# Side-chain changes at the interface of a nanobody and a TonB C-terminal domain

The target is a TonB C-terminal domain-containing protein from Gammaproteobacteria. The binding site runs from a helix through a loop and onto neighbouring strands, and the binder is a 125-residue nanobody (VHH).

Target sequence: MAAPAPVQRQLLTSAKPKPAQVATAPQPGPVAQPPSADELLSGARRYAQLEARLDRQQRAYAKIPREKFITARTREYKYAAYMEAWRRKVEAVGKLNYPAEARNEGLSGSLLLTVRISPDGSLVDTTLRRSSGHPVLDRAAQDIVRWAAPYAPFPPDIRAEADMLVITRTWQFLDGRALAGE

Starting nanobody: QVQLQESGGGTVQPGGSLKLSCSAAPERTSRLTFMGWFRQAPGQEREFVAGIFPGGSRTYYADSVKGRFTISRDNAMNAVYLQMNSVKAEDTAVYYCAARVYDEDGDVPPNKFYWGQGTQVTVSS

Nanobody residues are numbered sequentially along the chain, without an antibody numbering scheme. At the outset, the framework meets the target's Y61, K63 and I64, while the CDR loops reach its P65, E67, F69, R116, D125 and R129, among others. Every structure and outcome here reflects a computational prediction of the interface, and none is a laboratory measurement. Each mutant is made from, and compared with, the best design so far, called the reference.

## 1. R31->Y and T33->S

In CDR1, R31 has no stable contact, while T33 hydrogen-bonds to target R116. Predicted binding is improved, and both changes enter the reference. The pose shifts: Y31 lies against target R129, S33 hydrogen-bonds to target E67 as well as R116, and binder R100 gains a bond to the target's P65 backbone. Replacing a positive charge with a ring plausibly suits this arginine-rich surface, although neither change is tested alone.

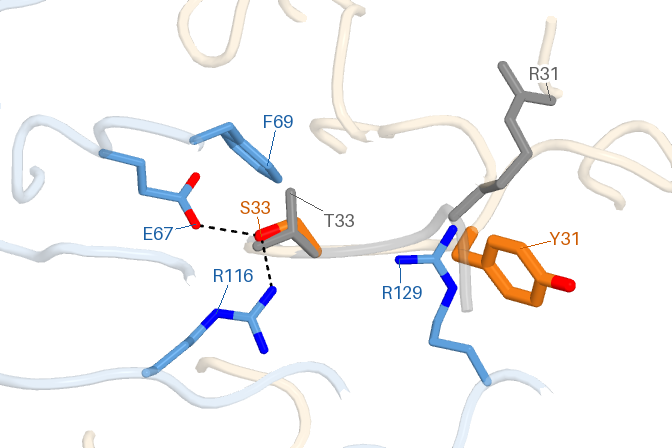
R31->Y and T33->S near target E67, F69, R116 and R129, with the old binder overlaid on the new pose, old side chains gray, new ones orange and target residues blue. These views use one predicted model apiece and draw its polar contacts as dashes; the discussion ignores those that don't recur across predictions.

## 2. S57->V

S57, in CDR2, hydrogen-bonds to the backbone of target V124. With valine, predicted binding is greatly reduced, and the reference stands. V57 finds no lasting contact, and the bonds from binder S33 to target E67 and from binder R100 to target P65 disappear. The serine hydroxyl probably helps position the nanobody.

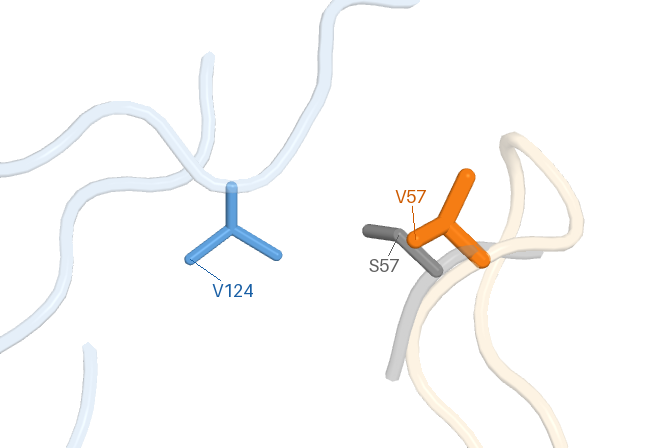
S57->V beside target V124.

## 3. P54->V and N111->D

P54 in CDR2 rests on target R116, and N111 in CDR3 only grazes target R66 and E67. The mutant shows sharply reduced predicted binding and is discarded. No reliable pose emerges. Losing proline may loosen CDR2, or aspartate may be repelled by target E67.

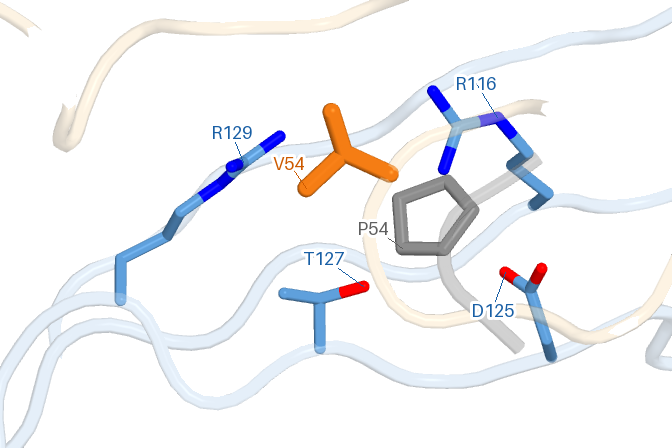
P54->V with target R116, D125, T127 and R129.

## 4. S33->D and Y102->N

S33 bonds to target E67 and R116, while Y102 in CDR3 covers target F69, T114 and R129. Predicted binding is much reduced, so neither change is kept. The model cannot place this mutant with confidence. Aspartate would bring like charge close to target E67, and asparagine lacks the ring's broad surface; either could be responsible.

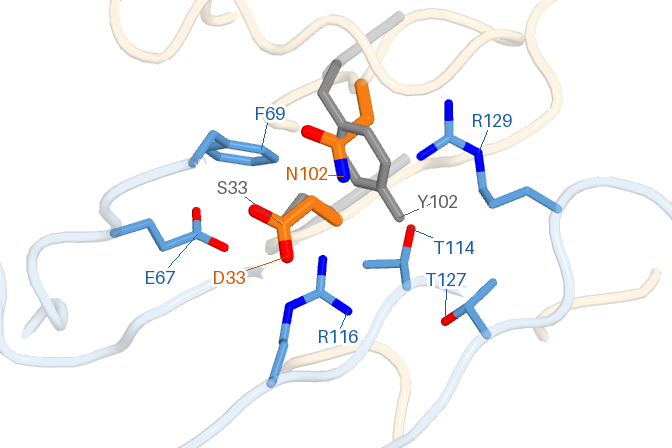
S33->D and Y102->N, overlaid on the earlier pose, with target E67, F69, R116 and R129.

## 5. R100->P

R100 in CDR3 forms a salt bridge with target E67 and a hydrogen bond to the target's P65 backbone. Proline leaves predicted binding severely reduced and is rejected. The pose becomes uncertain, probably because proline can supply neither interaction and may also distort the loop.

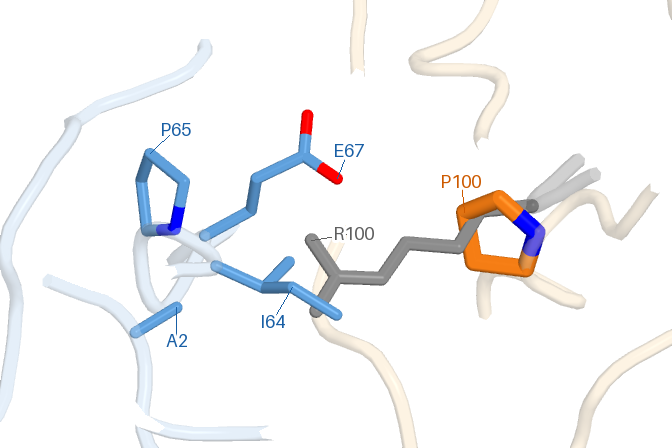
R100->P, overlaid on the earlier pose, near target I64, P65 and E67.

## 6. S33->H and F53->M

These changes replace S33, partner to target E67 and R116, and the CDR2 ring of F53, which sits against target P65, E67, R116 and M164. Predicted binding is strongly reduced, and the reference is retained. No dependable pose is found. Histidine may be too bulky for the serine's space, and flexible methionine may fit less well than a flat ring.

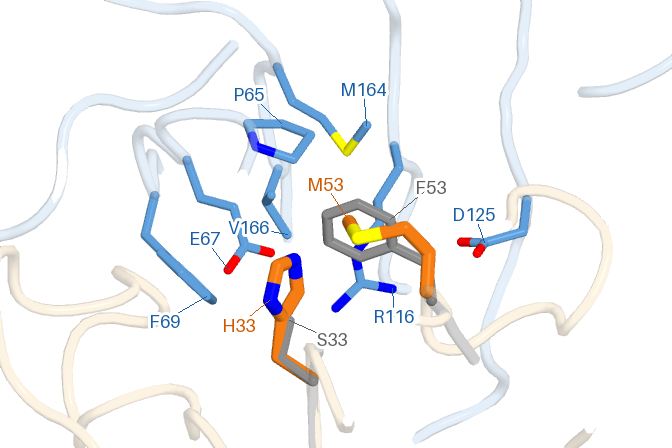
S33->H and F53->M, overlaid on the earlier pose, with target P65, E67, R116 and M164.

## 7. Y31->E and F53->Y

Y31 leans on target R129, and F53 contacts target P65, E67, R116 and M164. The pair is set aside, with predicted binding greatly reduced. In a shifted pose, E31 scarcely reaches target R129 despite their opposite charges. Y53 bonds to target E67 but leaves M164, and binder R100 loses its bond to target P65. New bonds from the binder's S30 backbone to target R129 and from binder Y102 to target R116 apparently do not compensate.

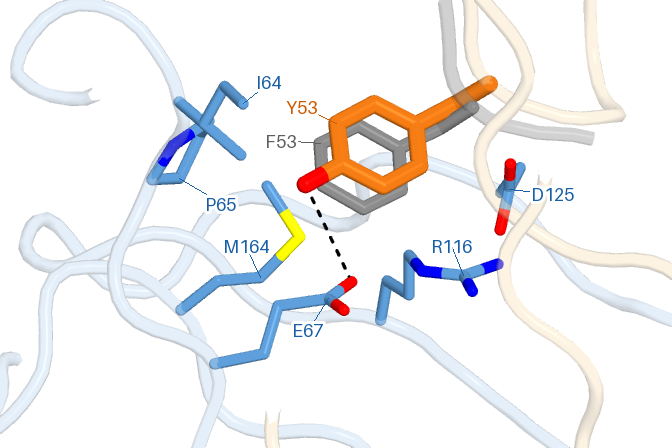
F53->Y with target P65, E67, R116 and M164.

## 8. F34->Y

F34 in CDR1 lies against target I64. Adding a hydroxyl leaves predicted binding much reduced, and phenylalanine stays. The mutant has no convincing pose, which suggests that this nonpolar contact offers little room, or no partner, for a polar group.

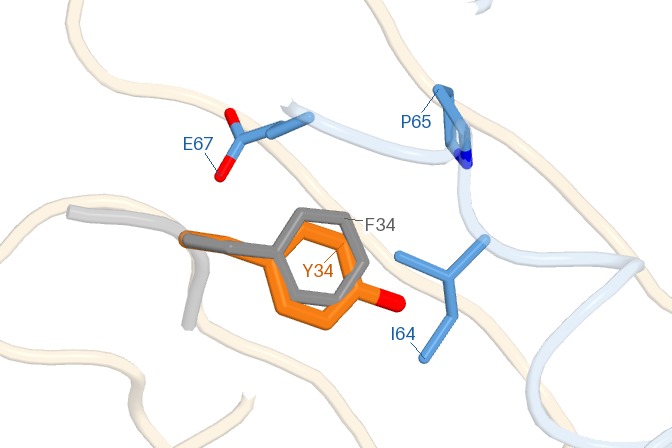
F34->Y near target I64, P65 and E67.

## 9. Y31->S and Y102->T

Both tyrosines touch target R129, and Y102 also meets target F69 and T114. Predicted binding is heavily reduced, so both are retained. The mutant cannot be placed reliably. Short side chains keep a hydroxyl but probably cannot cover the arginine as rings do, though the cost of each loss is unknown.

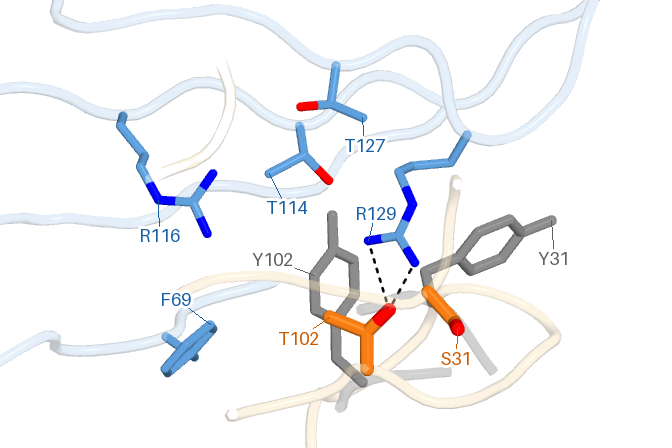
Y31->S and Y102->T with target F69, T114, R116 and R129.

## 10. F53->Y and G55->S

In CDR2, F53 contacts target P65, E67, R116 and M164, and the G55 backbone bonds to target D125. Predicted binding is reduced, and the reference holds. Y53 keeps its neighbours and bonds to target E67, while S55 keeps the backbone bond and adds side-chain bonding and packing with target D125. However, the pose shifts and binder R100 loses its bond to target P65, so the added contacts may come at the expense of the overall fit.

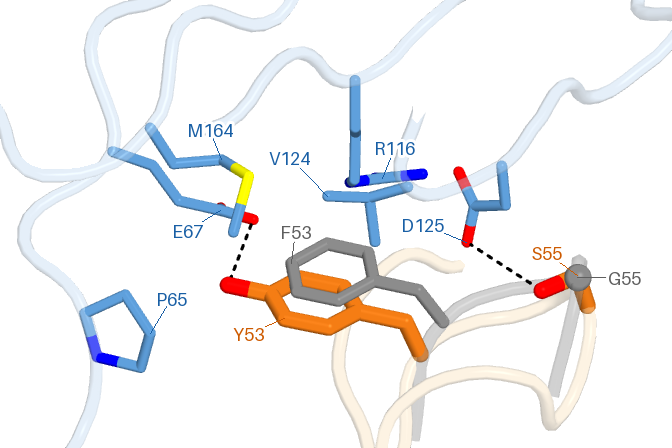
F53->Y and G55->S with target P65, E67, R116, D125 and M164.

## 11. Y60->W and R100->V

Y60 in CDR2 rests on target P65, while R100 engages that residue's backbone and pairs with target E67. With predicted binding greatly reduced, the mutant is dropped. Its pose is unresolved. Valine, like proline earlier, removes the salt bridge, a plausible cause that leaves the effect of tryptophan unknown.

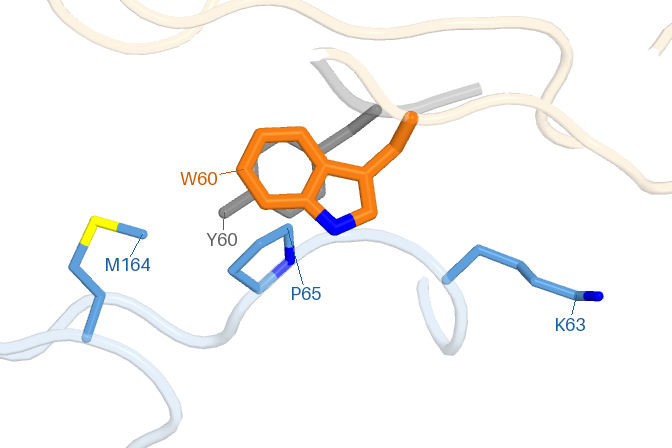
Y60->W near target K63, P65 and M164.

## 12. T29->G

T29 in CDR1 makes no persistent contact with the target. Glycine gives improved predicted binding and joins the reference. The pose shifts, but G29 has no stable contact either, so direct interactions do not explain the gain. Greater backbone freedom may let CDR1 settle more favorably.

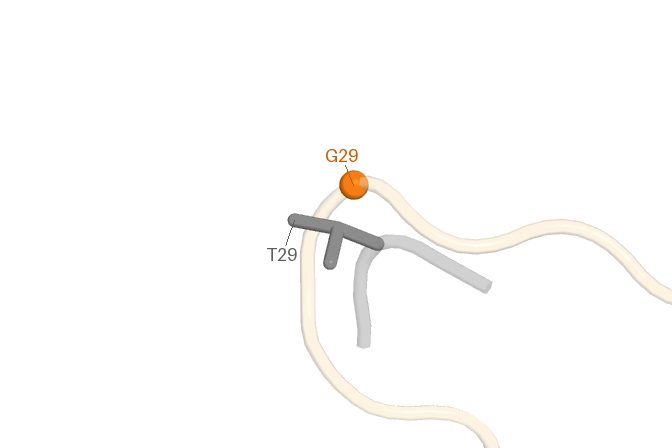
T29->G, with no target residue close enough to draw.

## 13. V101->Y and K112->Y

In CDR3, V101 brushes target F69, and K112 has no regular partner. Predicted binding is sharply reduced, and neither change is carried forward. Y101 only skims target P19, and Y112 gains no stable contact. As the pose shifts, binder F34 and R100 lose their contacts with target P65, and binder N111 loses a bond to the target's E67 backbone. The added bulk may disturb the shape of CDR3.

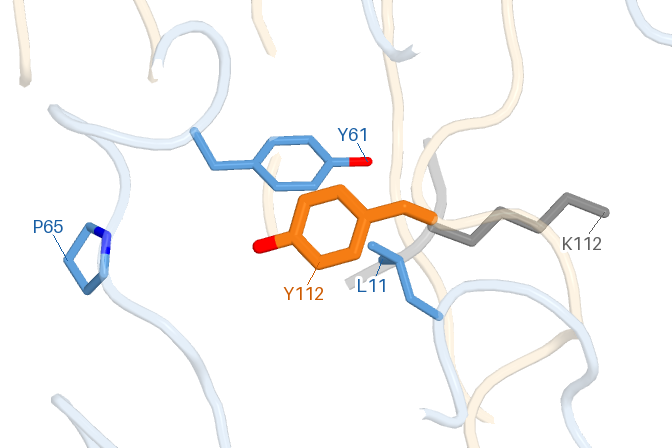
K112->Y, with the old binder overlaid on the new pose, near target L11, Y61 and P65.

## 14. S33->A and D105->G

S33 bonds to target E67 and R116 and now also touches F69, while D105 in CDR3 forms a salt bridge with target R73. The result is greatly reduced predicted binding, and the reference remains. No trustworthy pose is obtained. Each change removes a polar interaction, and either loss could account for this.

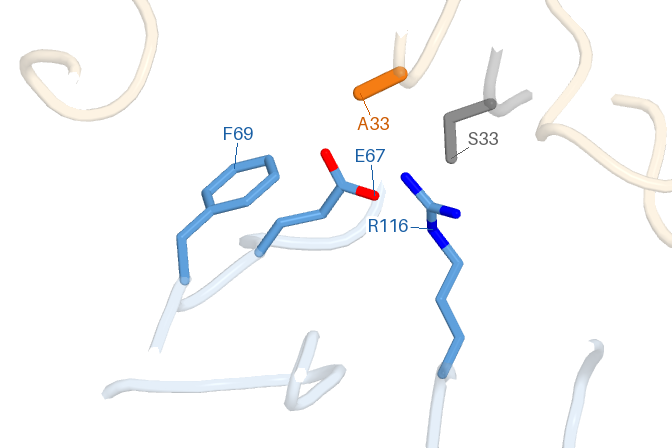
S33->A with target E67, F69 and R116.

## 15. S33->H and E104->D

S33 sits among target E67, F69 and R116, and E104 in CDR3 forms a salt bridge with target R129. Predicted binding is much reduced, and the mutant is rejected. Its placement is again uncertain. Aspartate preserves the charge, so suspicion falls on the bulky histidine, which also appeared in mutant 6.

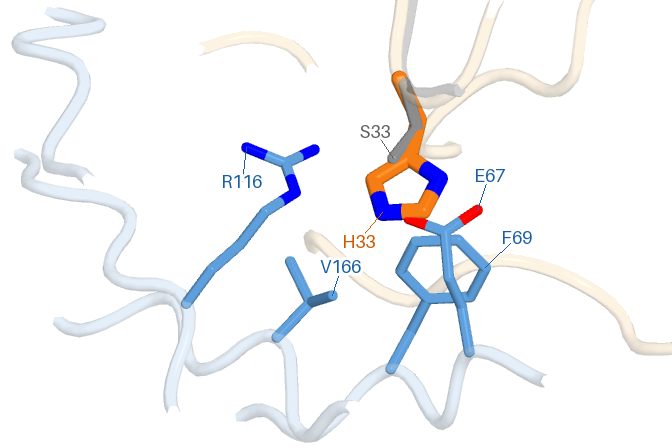
S33->H, overlaid on the earlier pose, with target E67, F69, R116 and V166.

## 16. F53->Y

F53, lying against target P65, E67, R116 and M164, is here changed alone. Predicted binding is strongly reduced, so phenylalanine is kept. Y53 retains the same neighbours, but the pose shifts, separating binder S33 from target F69 and binder F34 from target P65. All the Y53 mutants shift and fare worse, suggesting that the hydroxyl is hard to accommodate even when it finds a partner.

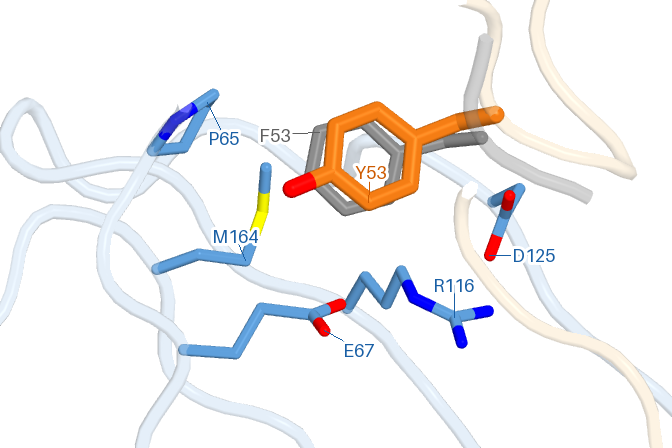
F53->Y with target P65, E67, R116, D125 and M164.

## 17. S30->L and E104->D

S30 in CDR1 has no steady partner, while E104 pairs with target R129. Predicted binding is improved, and this mutant becomes the reference. L30 makes no stable contact, but D104 keeps the salt bridge and also meets target L112. Binder R58 gains a bond to target S118 and binder P110 touches target F69, while binder S33 leaves F69 and binder F34 leaves target I64. The shorter acid may fit more closely, though an indirect effect of leucine cannot be excluded.

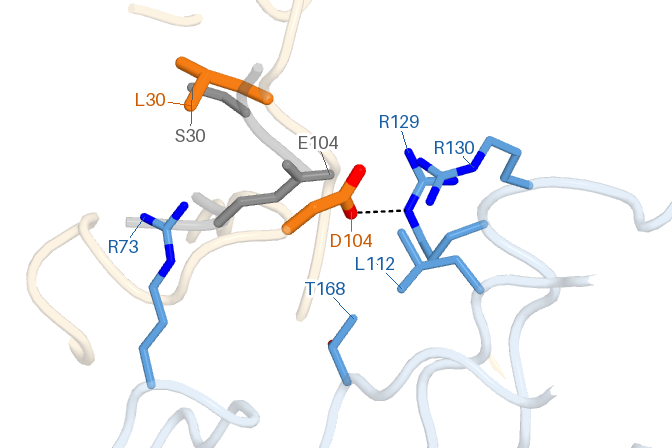
S30->L and E104->D with target R73, L112, R129, R130 and T168.

## The best design and what the target favors

Mutant 17 is the best overall, carrying T29->G, S30->L, R31->Y, T33->S and E104->D. Its modelled interface is confident, and predicted binding is greatly improved over the start.

Final nanobody: QVQLQESGGGTVQPGGSLKLSCSAAPERGLYLSFMGWFRQAPGQEREFVAGIFPGGSRTYYADSVKGRFTISRDNAMNAVYLQMNSVKAEDTAVYYCAARVYDDDGDVPPNKFYWGQGTQVTVSS

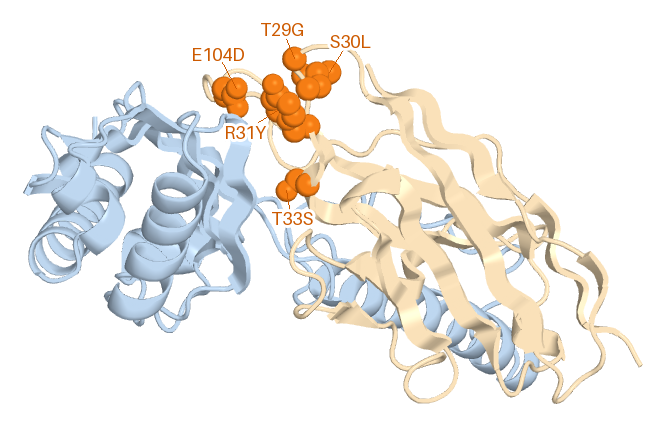
The whole final complex, with the target pale blue, the binder pale orange and side chains that differ from the start as orange spheres.

The predictions favor a polar core around target E67 and R116, served by a small hydroxyl-bearing residue at binder position 33 and arginine at 100. Beside it, they favor phenylalanine at 34 and 53, against the nonpolar surface around target P65, and serine at 57, which can bond to the target's V124 backbone. Target R129 appears best met by tyrosines at binder positions 31 and 102 and an acid at 104. Glycine is favored at 29, outside the direct interface. Framework contacts, including binder F48 on target I64 and binder D63 paired with target K63, persist but are untested.

The clearest changes to avoid, each tested alone, are tyrosine at binder position 34 or 53, valine at 57 and proline at 100. Paired changes also argue, less conclusively, against replacing S33, shrinking Y31 or Y102, and enlarging V101 or K112 in the binder. Across these models, an extra hydrogen bond offers little when it displaces the contacts already holding the nanobody in position.